Designing a minibinder against peptide deformylase

The target is peptide deformylase from Prosthecochloris aestuarii: MILPITIYSDEVLRRKAKPLKGIDTSHEELIGNMIESMRNASGIGLAAPQIGLSMRLLIVDLSPVQGYENAEPMVVINPHILAVKGYNAMEEGCLSIPDIHADVVRPSSIQLKYRNEHFEERVDEFSALMARVLQHEIDHLDGTLFVDKLQRRDRRKVQKSLEDIAAGKVHTTYPVAEINQGAKAS

The starting minibinder is: SKKGLKFSFDESFKILMALFEKAGNKVDEKKVFKAFKKEWLEQNEGDIDAEFTAQEALNFFLFFRVYLEEQGIEVYDSVFYNAIDYVNN

Computed backbone of the complex, before any changes:
Amino acid sequence: MILPITIYSDEVLRRKAKPLKGIDTSHEELIGNMIESMRNASGIGLAAPQIGLSMRLLIVDLSPVQGYENAEPMVVINPHILAVKGYNAMEEGCLSIPDIHADVVRPSSIQLKYRNEHFEERVDEFSALMARVLQHEIDHLDGTLFVDKLQRRDRRKVQKSLEDIAAGKVHTTYPVAEINQGAKAS
Amino acid sequence: SKKGLKFSFDESFKILMALFEKAGNKVDEKKVFKAFKKEWLEQNEGDIDAEFTAQEALNFFLFFRVYLEEQGIEVYDSVFYNAIDYVNN
């Protein structure tokens, strides 16, 4: 099922998401819907707040990216970054902030404690694009958006576009959650 | 709270130098100051009296870290670990 994507500045995107206590068949169905919704939007990462759910659950699928064609979708539950190393700038975009891209400086690699799709605890190290996407999606679980991490100069350049998106002036190829519910035509 | 605080140019530079000192990362302070001031002015349209929130100051420090490394100045990872932890907690 294709789920509608929540858009800046829906309040759910600013909440601190709650950890999961386990997974069941309803979570497995949700994960499947999140993967389908992300792929339909041509995204490579999606966090549960972006479909309106304040849960510490996210997915990453790098397979659309050149050089990552053999990647499998990765499910990440209750993540905690334990350590970081290095820093670099990479351009980021977000399905919840359509048509805005900007450079963000983040750690180049991370050590991550998380639970997988079977709710088994893992501690793994990630670098390059995977580390970048994971950190972006983990921020969603803490109510942080990539536009919060821009240099002042770059934030100024996108401010008008952000105001337009928040006012409901969005045009996407994928379903989005309604922002102005009282203005909807019958 | 920390969300209401503003950081001047002088305060931000003092914080950065304190982070280097705490990490034991020796740097040429005069060289770093010159680069910091240049970039501060570029971010703020030439206004030295501009102020940053705590998050904006962190964003600037992380960018400036990358800039220093591009200039061949060694920066220890620990210099900025505490700044990131501060903002996240």

Every structure and change in binding here is predicted, not measured.

Problem: Binder Q43 touches target Q151 and hydrogen-bonds to R153 and R156, while binder D77 hydrogen-bonds to the target's G86 backbone. Would Q to E at position 43, with D to L at position 77, disrupt binding?

Solution: Yes, predicted binding weakens. E43 forms a salt bridge with target R153, but leucine's side chain cannot hydrogen-bond to G86, which may outweigh that gain. The starting design remains the parent, the best design so far and the basis for the next trial.

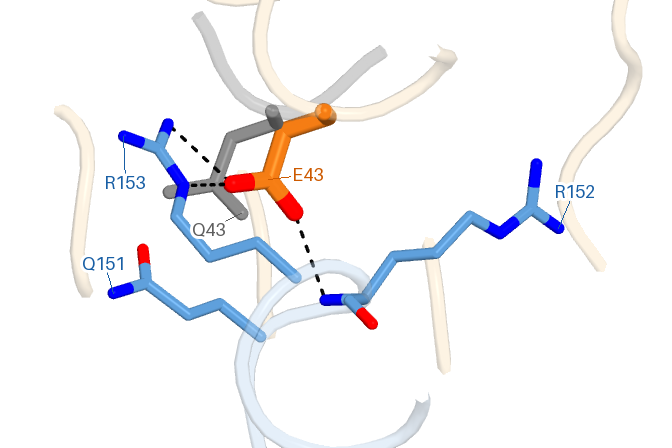
Q to E at position 43, old side chain gray and new orange, with target Q151, R152 and R153 in blue. The close-ups each come from a single predicted structure, whose polar contacts are dashed; the text follows the consensus of the predictions, so the two can differ.

Problem: Binder F60 only grazes target Q151, as binder E69 does target Y87. Is F to Q at position 60, with E to Q at position 69, bad news for binding?

Solution: No, predicted binding rises, and this becomes the parent. Both glutamines stay peripheral, but binder F63 now reaches target D103, V104 and V105, suggesting an indirect benefit.

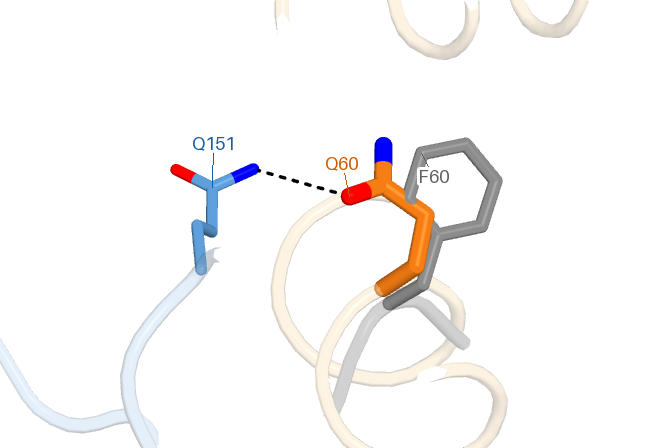
F to Q at position 60, beside target Q151.

Problem: Binder N25 and F33 make no lasting target contact. What should we expect from N to V at position 25 and F to R at position 33?

Solution: Binding is expected to diminish, so the parent stays. Neither replacement engages the target, and the contacts do not explain the decline.

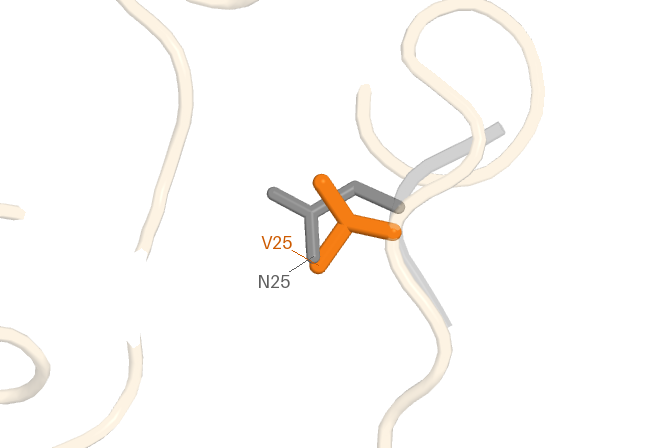
N to V at position 25, with no target residue nearby.

Problem: Binder N59 hydrogen-bonds to the target backbone at D148 and L150 and touches K149; binder D77 meets target K85 and G86. Does N to T at position 59, with D to L at position 77, leave less affinity than the parent has?

Solution: Yes, far less is predicted, and both mutations are dropped. T59 and L77 only skim the target, and the loss of their backbone hydrogen bonds is the likely cause.

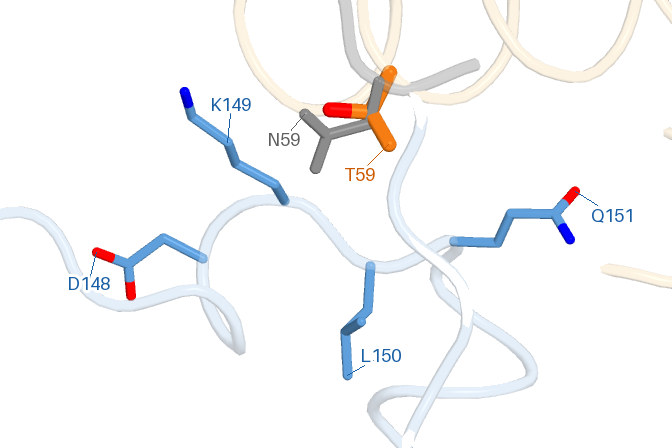
N to T at position 59, with target D148, K149, L150 and Q151.

Problem: Binder E42 forms a salt bridge with target R153, and binder Q43 hydrogen-bonds to the backbone of target R152 and R153. Would E to D at position 42 and Q to H at position 43 disrupt binding?

Solution: Yes, severely in the prediction, so the parent stands. D42 keeps the bridge, but H43 bonds to target Q151 instead of that backbone. A rigid ring may be unable to match glutamine's reach.

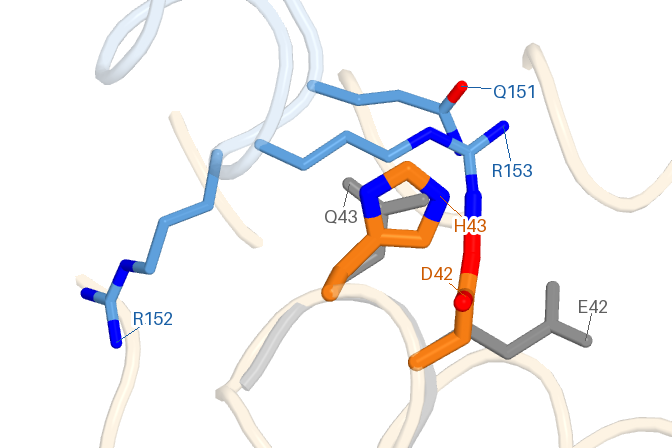
E to D at position 42 and Q to H at position 43, with target Q151, R152 and R153.

Problem: Binder loop residues L5 and T53 have no stable target partner. Do L to E at position 5 and T to D at position 53 spell trouble?

Solution: No, predicted binding is about the same, and the parent is kept. Neither acid engages the target, and a new salt bridge from binder E39 to target R153 brings no evident benefit.

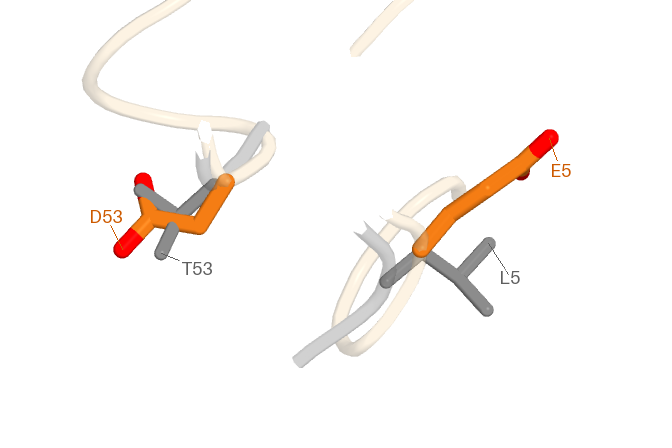
L to E at position 5 and T to D at position 53, with no target residue nearby.

Problem: Binder F52 lies against target R152, while binder Q55 brushes target D148. What is the expected effect of F to W at position 52 and Q to Y at position 55?

Solution: Binding is expected to fall sharply, and the pair is discarded. The binder can no longer be placed reliably, so crowding by the larger rings is only a guess.

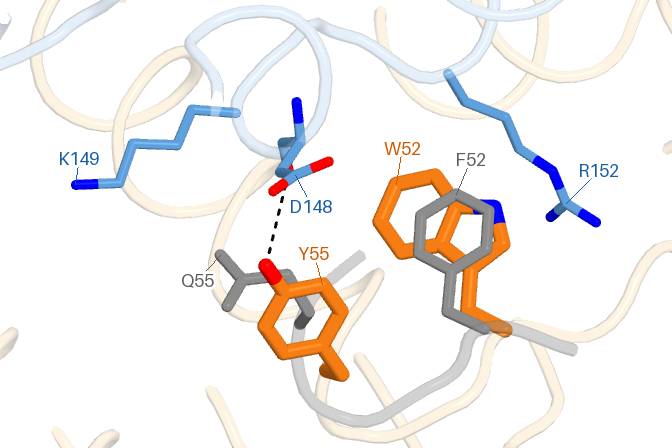
F to W at position 52 and Q to Y at position 55, with target D148, K149 and R152.

Problem: Binder E45 rests on target R156, and binder V66 on target Y87, N88 and V105. Does the variant with E to R at position 45 and V to F at position 66 retain less affinity?

Solution: Yes, computed affinity is lower, and the parent holds. F66 extends to target A89, but R45 puts positive charge beside R156, and repulsion may outweigh the added packing.

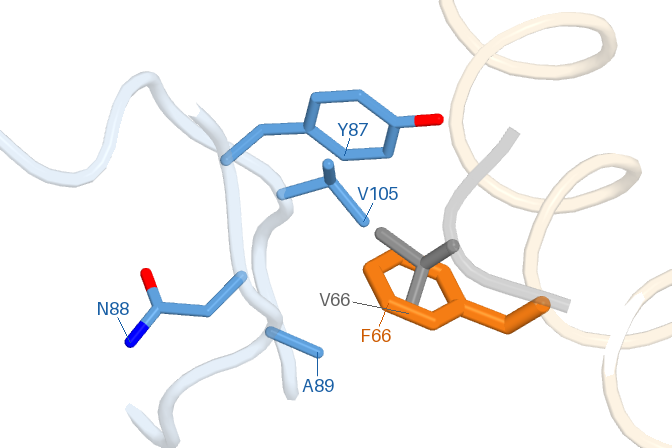
V to F at position 66, with target Y87, N88, A89 and V105.

Problem: Binder Q43 holds the target backbone at R152 and R153, as binder D77 does at G86. Would Q to L at position 43 and D to E at position 77 upset binding?

Solution: Yes, the predicted loss is large, and neither is kept. No dependable bound arrangement emerges. Leucine lacks glutamine's hydrogen-bonding amide, a plausible cause, though the longer E77 may contribute.

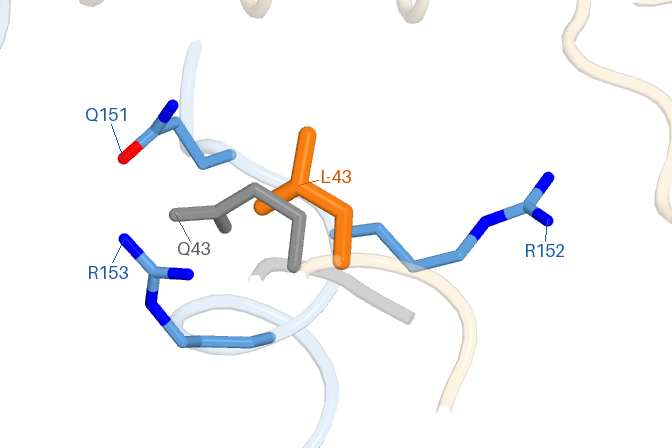
Q to L at position 43, with target Q151, R152 and R153.

Problem: In the binder's third helix, N59 bonds to target D148 and L150, and L62 contacts target Y87 and V105. Are N to H at position 59 and L to V at position 62 bad news?

Solution: Yes, modelled binding suffers, so the parent stays. The binder shifts, putting H59 against target Y87 and V105, and V62 against N88 and V105. Losing asparagine's backbone bonds may let it slide.

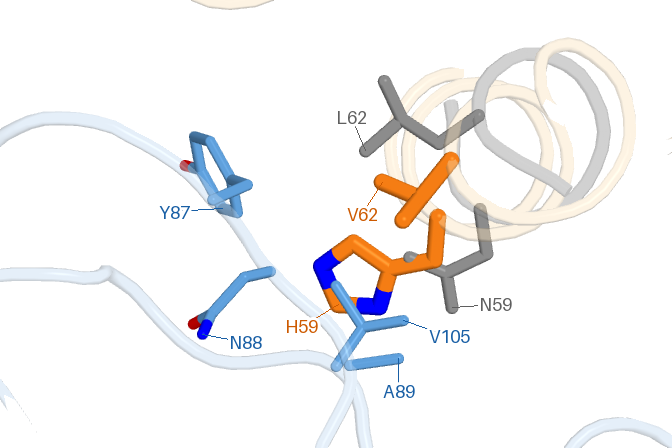
N to H at position 59 and L to V at position 62, with the old binder overlaid on the new pose beside target Y87, N88, A89 and V105.

Problem: Binder E39 scarcely reaches target Q151, and binder R65 leans on target Y87. What should E to V at position 39 and R to Q at position 65 do to binding?

Solution: They are expected to enhance it, giving a new parent. V39 stays marginal and Q65 loses contact, but binder F80 and Y81 settle against Y87, and binder F63 adds target L150. Removing the long arginine may make room for aromatic packing, though neither mutation is tested alone.

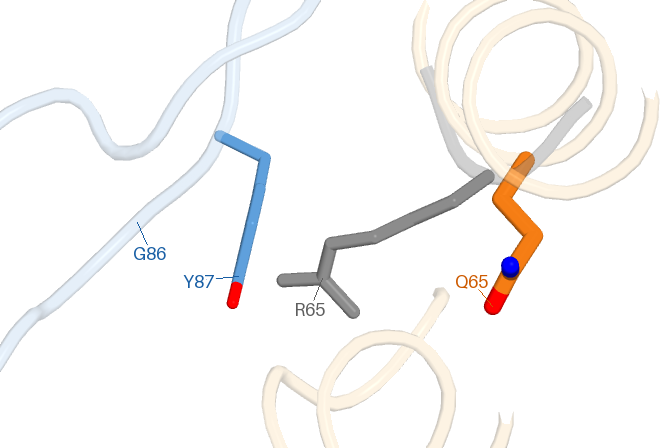
R to Q at position 65, with target G86 and Y87.

Problem: Binder Q43 bonds to target Q151, R152, R153 and R156, and binder N59 to target D148 and L150. Do Q to E at position 43 and N to D at position 59 leave less affinity?

Solution: Yes, less is predicted, and both are dropped. E43 keeps its backbone bonds and adds a salt bridge to R153, but D59 merely touches target K149. Aspartate lacks the hydrogen-bond donor this site probably needs.

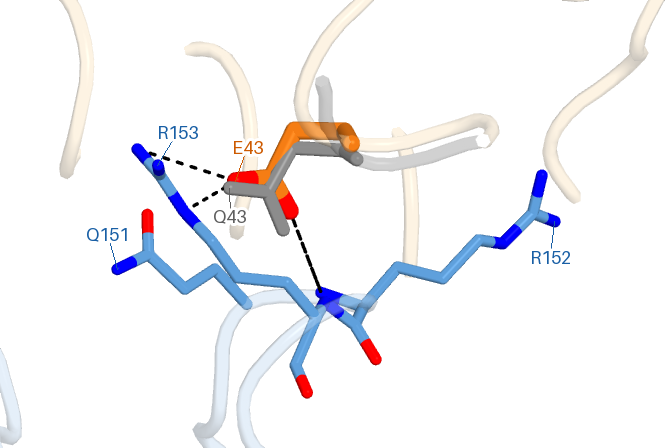
Q to E at position 43, with target Q151, R152 and R153.

Problem: Binder N44 hydrogen-bonds to target R152; binder Y81 bonds to the target's V84 backbone and touches Y87. Would N to M at position 44 and Y to R at position 81 disrupt binding?

Solution: No, predicted binding looks undisturbed, and the parent remains. M44 lies against R152 and R81 only grazes Y87, suggesting that the old hydrogen bonds are dispensable or offset by new packing.

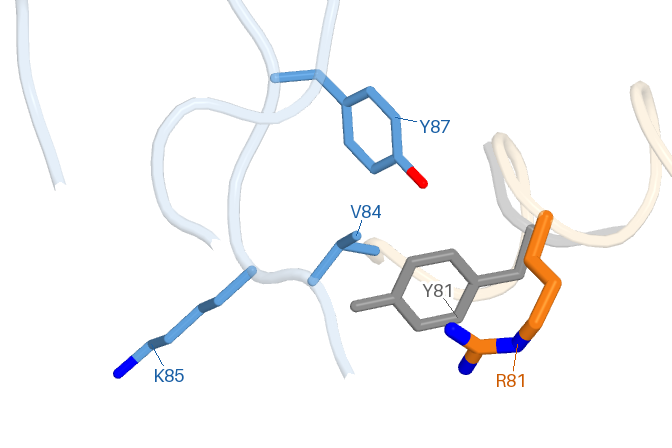
Y to R at position 81, with target V84, K85 and Y87.

Problem: Binder F52 contacts target R152, while binder F63 nestles among target D103, V104, V105, L150 and Q151. Do F to A at position 52 and F to Q at position 63 hurt?

Solution: Yes, predicted binding suffers greatly, and the pair is rejected. The complex is too uncertain to read contacts from, but removing both rings probably strips away important packing.

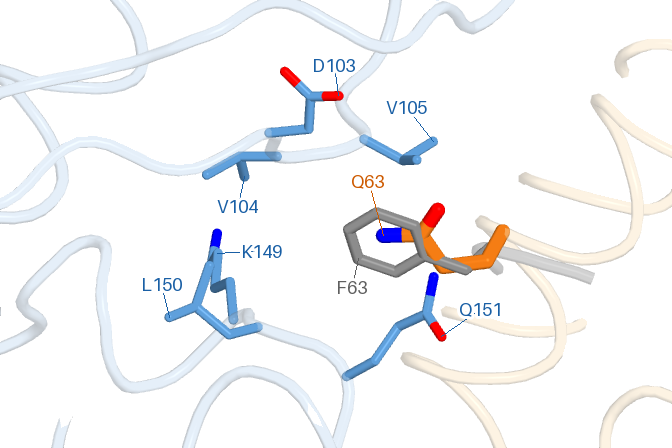
F to Q at position 63, with target D103 to V105 and K149 to Q151.

Problem: Binder N44 bonds to target R152, and binder E45 touches target R156. What is the outlook for N to V at position 44 and E to H at position 45?

Solution: Weaker binding is expected, so the parent stands. V44 rests on R152, H45 moves to target R153, and binder Q43 loses its bond to R156. A looser hold on R156 may contribute, although the neutral trial with M44 loses those contacts too.

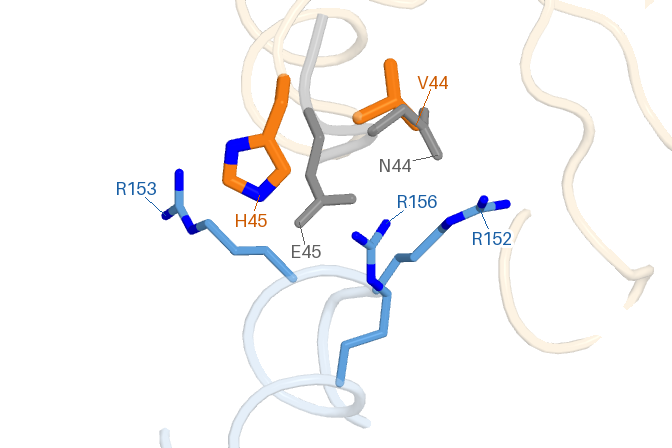
N to V at position 44 and E to H at position 45, with target R152, R153 and R156.

Problem: Binder N44 and D77 hydrogen-bond to target R152 and G86, respectively. Does a variant with N to E at position 44 and D to W at position 77 hold less affinity?

Solution: Yes, computed affinity drops, and it is set aside. E44 forms salt bridges with target R152 and R156, and W77 covers target K85 and G86. These gains may not repay the lost backbone bonds to G86 and from binder Q43 to R152.

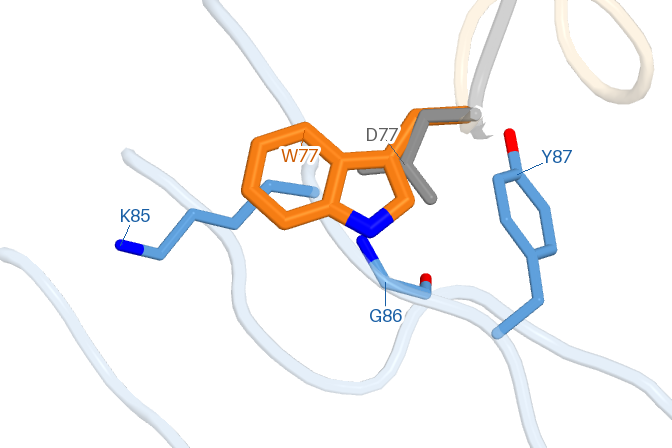
D to W at position 77, with target K85, G86 and Y87.

Problem: Binder Q43 bonds to target Q151, R152, R153 and R156, while binder E51 bonds to R152 through its own backbone. Would Q to A at position 43 and E to Q at position 51 disrupt binding?

Solution: Yes, predicted binding falls steeply, and the parent stays. Q51 preserves its backbone bond, whereas A43 hardly reaches the arginines, pointing to position 43 as the likelier cause.

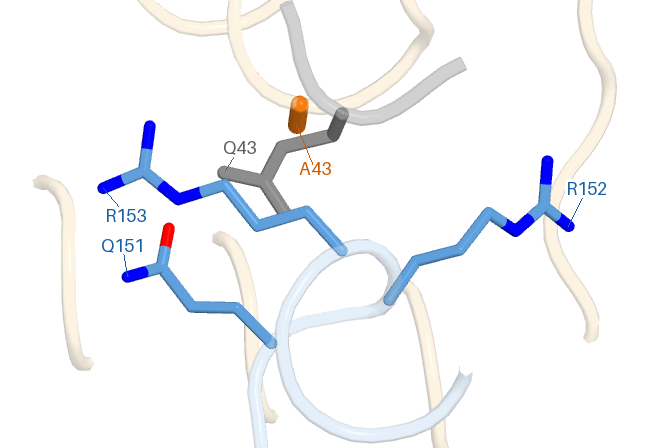
Q to A at position 43, with target Q151, R152 and R153.

Problem: Binder E45 touches target R156, and binder F63 spans target D103 to V105, L150 and Q151. Are E to R at position 45 and F to H at position 63 bad news?

Solution: Yes, modelled binding declines, and neither is kept. H63 hydrogen-bonds to target K149 and Q151 but leaves D103 and L150, while R45 sits near the like-charged R156. Reduced packing and repulsion could both matter.

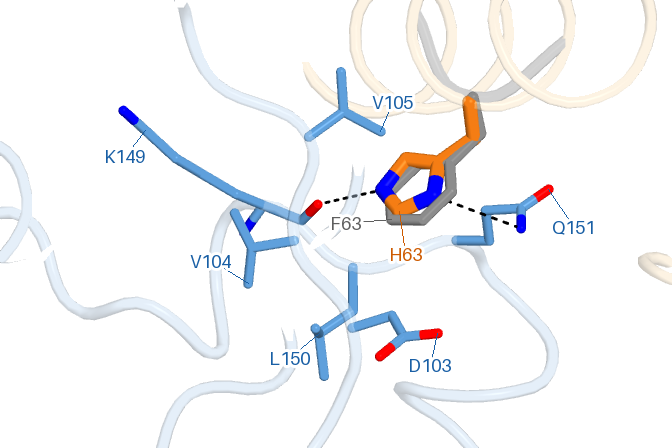
F to H at position 63, with target D103 to V105 and K149 to Q151.

The best design, predicted to bind far better than the start, carries E to V at position 39, F to Q at position 60, R to Q at position 65 and E to Q at position 69: SKKGLKFSFDESFKILMALFEKAGNKVDEKKVFKAFKKVWLEQNEGDIDAEFTAQEALNQFLFFQVYLQEQGIEVYDSVFYNAIDYVNN

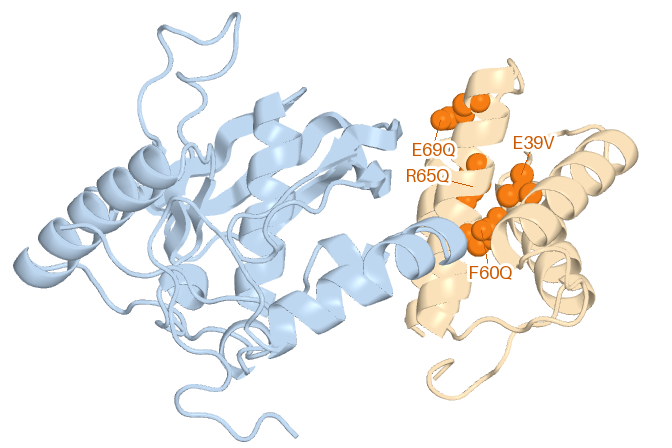
The final complex, with the target pale blue, the binder pale orange and the changed side chains as orange spheres.

The predictions favor a binder that grips this target's backbone with polar side chains: glutamine at 43 for target R152 and R153, asparagine at 59 for target D148 and L150, and probably aspartate at 77 for target G86. They also favor phenylalanine at 52 against target R152 and at 63 against the target's D103 to V105 strand, with binder V66 and F80 around target Y87. The predicted gains come at the margins, from valine at 39 and glutamine at 60, 65 and 69.

Because the mutations come in pairs, each preference is an inference. With that caution, the predictions argue against placing positive charge at binder position 45, replacing the phenylalanines at 52 and 63, or trading hydrogen bonds to the target's backbone at positions 43, 59 and 77 for extra bulk or salt bridges.